Antibody variants against a regulator of ribonuclease activity B domain-containing protein

The target was a regulator of ribonuclease activity B domain-containing protein from Pseudomonadota, or possibly one domain of it. Its site spanned helices and loops, mixing acidic side chains with hydrophobic patches.

Target sequence: MLRDYSQFPDDENGGVLWGMDQDGDDLEIPREMDFSVIFPSEEGALKFATQLLRDGQKVSFAPYEGNAELPWQVQAHPFMVPTHENITGYEEELAKAAKLFGGRNDGWGCVSQCALPE

Starting antibody Fv: VH: QITLKESGPTLVKPTQTLTLTCTFSGFETIFSGPNVSWIRQPPGKALEWLALIKFKDSTDNNPSLKSRLTVTKDTSKNQVVLTMTNMDPVDTATYYCARDWFFGPLHYWGQGTLVTVSS VL: DIQMTQSPSSLSTSVGDRVTITCRASQGIYSLLAWYQQKPGKAPKLLIYEASNLQSGVASRFSGSGSGTDFTFTISSLQPEDVATYFCQQYYKPPWTFGQGTKLEIK

Predicted structure:
Amino acid sequence: MLRDYSQFPDDENGGVLWGMDQDGDDLEIPREMDFSVIFPSEEGALKFATQLLRDGQKVSFAPYEGNAELPWQVQAHPFMVPTHENITGYEEELAKAAKLFGGRNDGWGCVSQCALPE
Amino acid sequence: QITLKESGPTLVKPTQTLTLTCTFSGFETIFSGPNVSWIRQPPGKALEWLALIKFKDSTDNNPSLKSRLTVTKDTSKNQVVLTMTNMDPVDTATYYCARDWFFGPLHYWGQGTLVTVSS
Amino acid sequence: DIQMTQSPSSLSTSVGDRVTITCRASQGIYSLLAWYQQKPGKAPKLLIYEASNLQSGVASRFSGSGSGTDFTFTISSLQPEDVATYFCQQYYKPPWTFGQGTKLEIK
């Protein structure tokens, strides 16, 4: 299979998207995304989540067991077509915002959307 | 409460350059500023999307007008500025700025400003 | 560019009636369609996003359905305050485009 590097750049996100494409995910189908941000304190996480809510972004908040030093997770759940530009741009904005509350990005995901006969 | 307000001239002459400013407030956010679209509506006609400015001043312009449009953002002033060159009477419209949280549906709109282009 | 075609262009009906407005996209846009209400002299107000999701604070008599190319907007029981022009909008691919609008009046 030939990889189109204009659609799937040679970086971490491009690699993930290429893998999803090769696994049968139809990346033209928009879906709800999960972007994770982790924080060392509950107060910082809640302030960040509040800012996202005031901006109209769907969010979730939970304890996080994957990193003992950053045990609070906020997820943002935008609905988007998962292009490299959309994902990378959204991650960059989250990272800028999270930094002011002591947090950092912890990856993204979504439910796979395989194209099926209608 | 999130608000957007358009400001600028209400009357311009043909061939002049229009400059409109969108000022947004009520955000308790530390982002690089929201994604802002400019939309216009000629009297009695359909809405026409003009341009979108995103983070890092990345822009998408309506290709039918792209050579005439410039959009810039000044996050220190909470402002987005539209510049449109070579105005013509057919450009007479109410101009709106509107905001989404990155993708598509325009949740917050300014009140609009009518710009009349006549000699 | 993705063209959005609304039907009908105008509609006159009675309080309490069911109102149906359709919108067709010139190519598939999945569910990335919004419906707006615009009253004279006012900016549009978002009613429905993602084809069928009701915006917060919008009355439950408003609904939307459809995906792909064919979309429907419904007011289950028309109220006097619903007199307005209604627009669909696709937000799948730039340039974002709007339907020409449907002017709704009461007899």

Residues were numbered sequentially along each chain. All structures and binding effects were computed predictions, and none was measured.

Trial 1 made heavy-chain G33S in CDR-H1, where glycine had no steady target contact. Predicted affinity increased, and the variant became the template, the best design so far and the basis for further substitutions. Serine only grazed target Glu93, so it may have helped by restraining the loop.

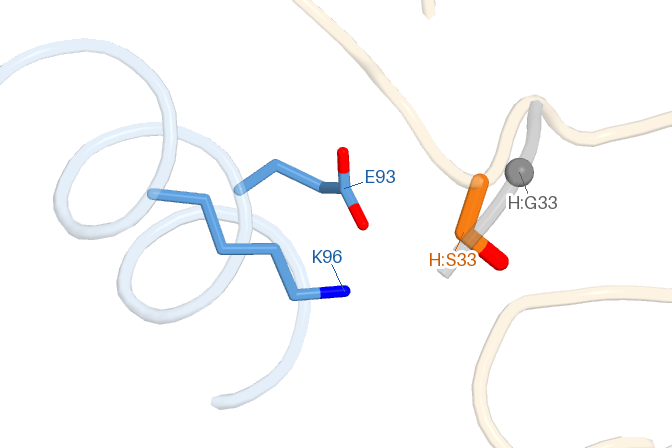
Heavy-chain G33S near target Glu93 and Lys96, with the old binder laid onto the new pose (old side chain gray, new orange, target blue). The close-ups each come from a single predicted structure, whose polar contacts are dashed; a bond that most other predictions lack is treated as absent in the text.

Trial 2 paired heavy-chain W101T with light-chain E50H. The CDR-H3 tryptophan had rested against target Asp55, Gln57 and Tyr90, and the CDR-L2 glutamate against Phe79. Computed binding was about the same, and the template stayed. Threonine merely brushed Asp55 and Gln57 while histidine kept Phe79, suggesting that the large indole ring was dispensable.

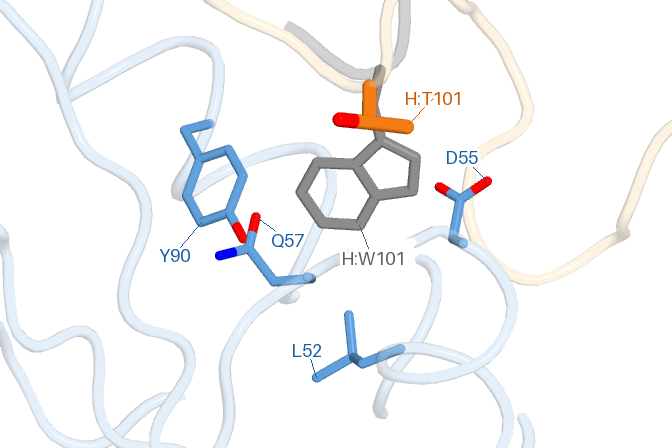
Heavy-chain W101T with target Leu52, Asp55, Gln57 and Tyr90.

In trial 3, heavy-chain S32T replaced a CDR-H1 serine lightly touching target Glu93 and Lys96. Predicted affinity held level, so serine stayed. Threonine made the same light contacts, plausibly because it is also small and carries a hydroxyl.

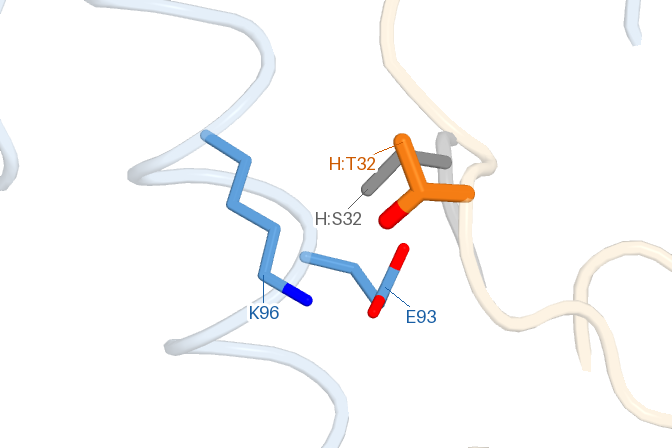
Heavy-chain S32T beside target Glu93 and Lys96.

Trial 4 combined heavy-chain F103I and light-chain Y92E. The CDR-H3 phenylalanine had packed against target Met80, Asn86 and Tyr90, and the CDR-L3 tyrosine against Val81. Computed binding went down. Isoleucine reached only Val81, and glutamate found no steady partner. Lost aromatic packing at either position could have been responsible.

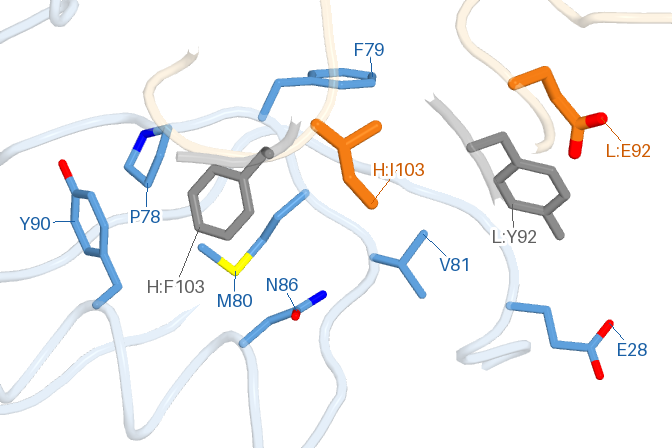
Heavy-chain F103I and light-chain Y92E with target Met80, Val81, Asn86 and Tyr90.

Light-chain Y30L, in trial 5, replaced a CDR-L1 ring lying on target Ile29 and Pro30. The substitution was expected to reduce affinity. Leucine only skimmed target Ile29 and Gln113, probably lacking the flat face that stacks well on proline.

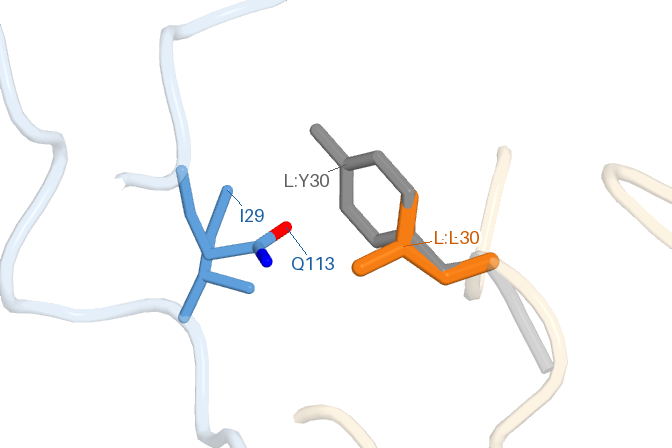
Light-chain Y30L near target Ile29 and Gln113, with the old binder laid onto the new pose.

Trial 6 introduced heavy-chain F31K and F103W. Phe31, in CDR-H1, had contacted target Leu52 and Glu93, while Phe103 had met target Met80, Asn86 and Tyr90. Predicted affinity decreased sharply. The complex could not be modelled confidently, so no contacts explained the result. A charge near hydrophobic surface or an oversized ring might have contributed.

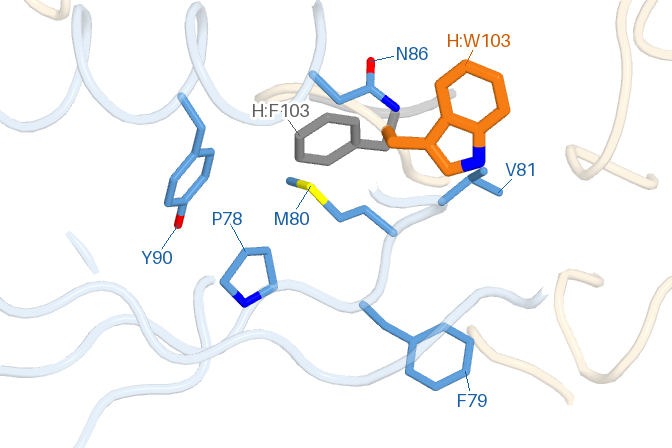
Heavy-chain F103W with target Met80, Asn86 and Tyr90.

Trial 7 made heavy-chain W101L and F102G in CDR-H3. The tryptophan had touched target Asp55, Gln57 and Tyr90, and the phenylalanine Tyr90 and Glu93. Computed binding hardly moved, and neither substitution was kept. Leucine grazed target Asp55 and Gly56, and glycine grazed Asn86. New packing elsewhere, including heavy-chain Phe55 on target Tyr90, may have compensated.

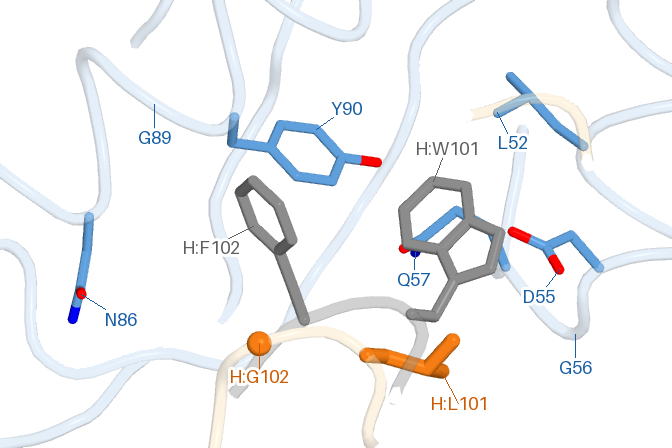
Heavy-chain W101L and F102G with target Asp55, Gly56, Asn86 and Tyr90.

In trial 8, heavy-chain S58G replaced a CDR-H2 serine hydrogen-bonded to target Glu85. Predicted affinity decreased. Glycine made no steady contact, suggesting that the hydroxyl's bond to the carboxylate mattered, although added loop flexibility was also possible.

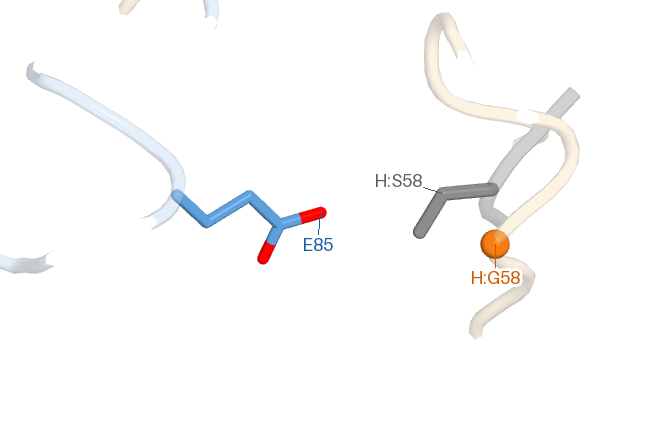
Heavy-chain S58G beside target Glu85.

Trial 9 joined heavy-chain K56R and W101L. The CDR-H2 lysine had formed a salt bridge with target Glu92, and the tryptophan had lain against Asp55, Gln57 and Tyr90. Computed binding went up, and both substitutions entered the template. Arginine kept the bridge and added packing on target Thr88 and Gly89. Leucine retained Asp55, while heavy-chain Phe102 shifted from target Tyr90 toward Gly56 and Gln57. Arginine's broader charged group probably helped, but its effect was not isolated.

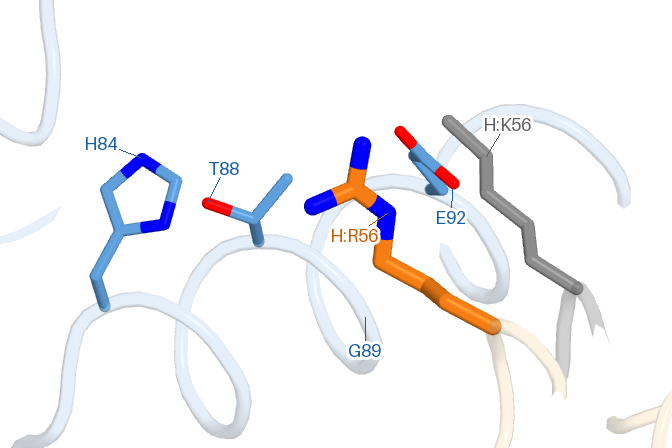
Heavy-chain K56R with target Thr88, Gly89 and Glu92.

Trial 10 tested light-chain Y30W at the tyrosine covering target Ile29 and Pro30. Predicted affinity was essentially unchanged, and tyrosine stayed. Tryptophan preserved both contacts. Together with the leucine result, this suggested a preference for an aromatic face.

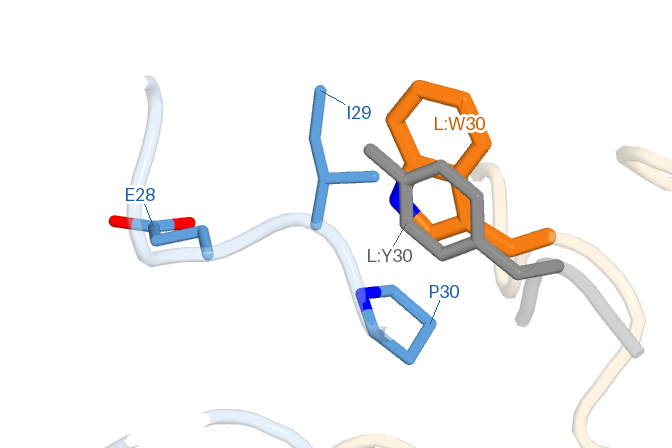
Light-chain Y30W with target Glu28, Ile29 and Pro30.

Heavy-chain F31L and F103N came together in trial 11. In this template Phe31 had packed against target Tyr90, Glu93 and Leu94, and Phe103 against target Met80, Asn86 and Tyr90. Computed binding went down steeply. Leucine lay on target Asp55 instead, and asparagine hydrogen-bonded to Asn86. That polar bond apparently could not replace the rings' packing around Tyr90.

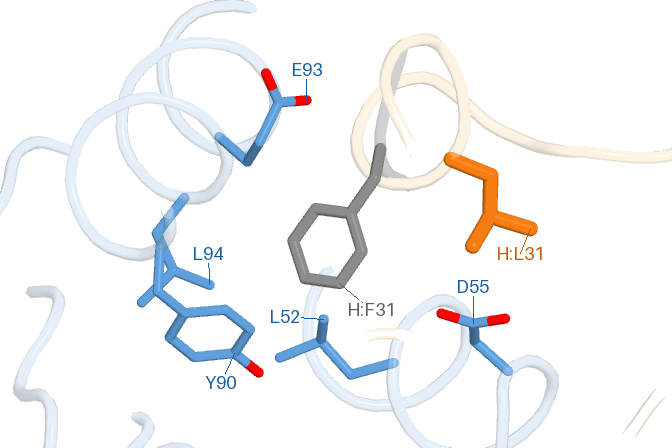
Heavy-chain F31L with target Asp55, Tyr90, Glu93 and Leu94.

Trial 12 paired heavy-chain F31L with F102Y. The former position had contacted target Tyr90, Glu93 and Leu94, and the latter Asp55, Gly56 and Gln57. The pair was expected to reduce affinity. Leucine kept Tyr90 and Glu93 but missed Leu94, while tyrosine traded Gly56 for Tyr90. Leucine's shorter reach was a plausible cause, though tyrosine may have shared the cost.

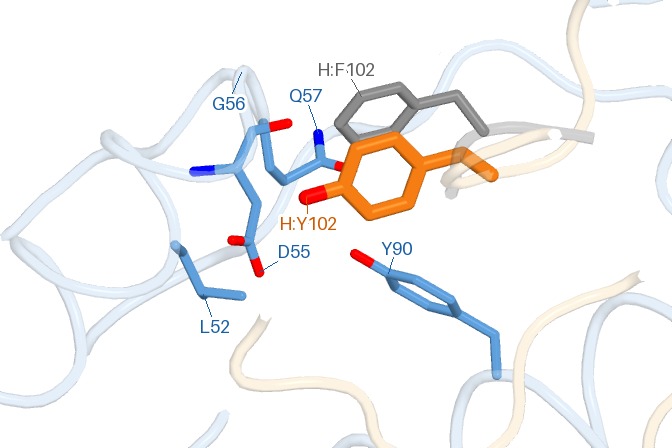
Heavy-chain F102Y with target Asp55, Gly56, Gln57 and Tyr90.

Trial 13 made heavy-chain F31Y and F103M, changing rings that shared target Tyr90 and reached Leu94 and Met80, respectively. Predicted affinity decreased. The new tyrosine hydrogen-bonded to Tyr90 and gained target Asp55 but lost Leu94, and methionine kept only target Asn86. Again, the lost hydrophobic contacts seemed to outweigh added hydrogen bonding.

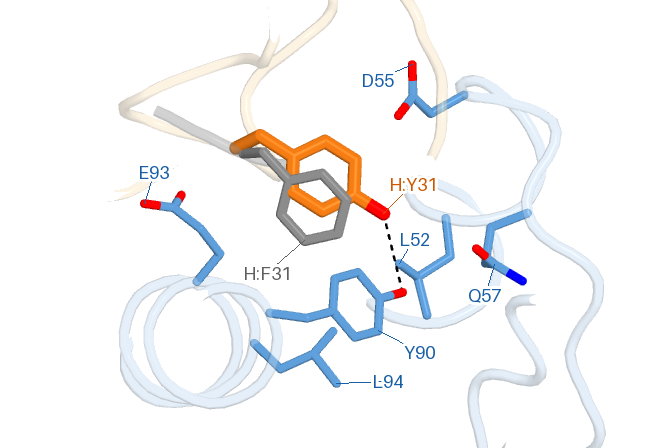
Heavy-chain F31Y with target Asp55, Tyr90, Glu93 and Leu94.

Trial 14 combined heavy-chain N35R in CDR-H1 with light-chain I29V in CDR-L1. Neither original residue had steadily touched the target. Computed binding went up greatly, and the variant became the template. Arginine just brushed target Asn86, and valine made no steady contact. Elsewhere, heavy-chain Ser32 gained hydrogen bonds to target Glu93 and Lys96, and heavy-chain Arg56 replaced heavy-chain Lys54 in a salt bridge to target Glu85. Direct contacts did not explain the gain. Added positive charge near an acidic helix, or altered loop positioning, might have contributed.

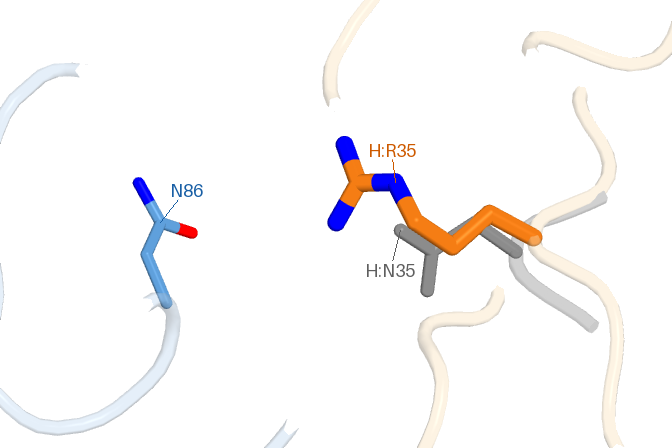
Heavy-chain N35R beside target Asn86.

Trial 15 introduced heavy-chain F55R and light-chain Y92H. The CDR-H2 phenylalanine had covered target Gly89, Tyr90 and Glu93, while the tyrosine had touched target Val81 and hydrogen-bonded to the backbone of target Glu28. Predicted affinity decreased markedly. Arginine only skimmed target Glu85, Gly89 and Glu93, and histidine kept the backbone bond but lost Val81. Heavy-chain Ser32 and Ser58 also lost bonds to target Lys96 and Glu85. Positive charge seemed a poor exchange for ring packing here, although neither substitution was tested alone.

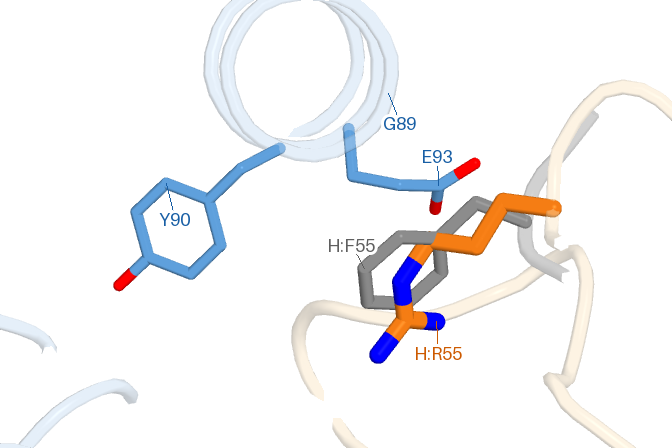
Heavy-chain F55R with target Gly89, Tyr90 and Glu93.

The best design came from trial 14, with predicted affinity far above the start. It carried heavy-chain G33S, N35R, K56R and W101L, plus light-chain I29V.

Final sequence: VH: QITLKESGPTLVKPTQTLTLTCTFSGFETIFSSPRVSWIRQPPGKALEWLALIKFRDSTDNNPSLKSRLTVTKDTSKNQVVLTMTNMDPVDTATYYCARDLFFGPLHYWGQGTLVTVSS VL: DIQMTQSPSSLSTSVGDRVTITCRASQGVYSLLAWYQQKPGKAPKLLIYEASNLQSGVASRFSGSGSGTDFTFTISSLQPEDVATYFCQQYYKPPWTFGQGTKLEIK

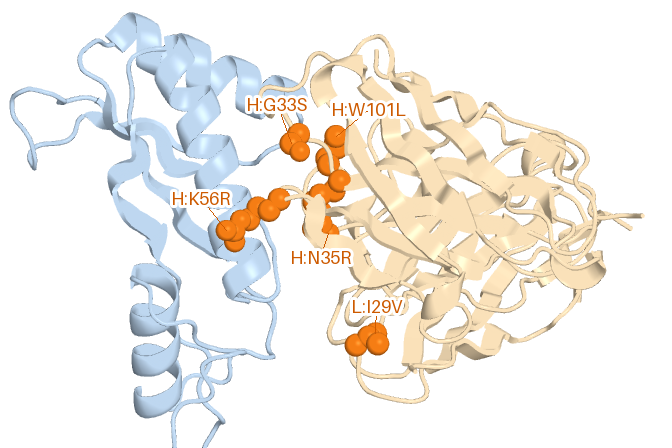
The final complex, with the target pale blue, the binder pale orange and side chains differing from the start as orange spheres.

Overall, the predictions favored hydrophobic packing bordered by polar partners for the target's glutamates. Heavy-chain Phe31, Phe55 and Phe103 surrounded target Tyr90, though the evidence for each came from paired substitutions. Heavy-chain Ile30, never varied, lay against target Phe48, Leu52 and Phe101. On the target's loops, light-chain position 30 favored an aromatic ring over Ile29 and Pro30, and light-chain Tyr92 covered target Val81.

Along the acidic helix, the predictions favored serines at heavy-chain positions 33 and 58, serine or threonine at 32, and arginines at 35 and 56, each arginine introduced with a partner substitution. Heavy-chain positions 101 and 102 tolerated smaller residues. The changes to avoid were removing the hydroxyl facing target Glu85, shrinking the light-chain rings, and replacing the phenylalanines at heavy-chain 31, 55 and 103, where even the variants with added positive charge or another aromatic ring lowered computed binding.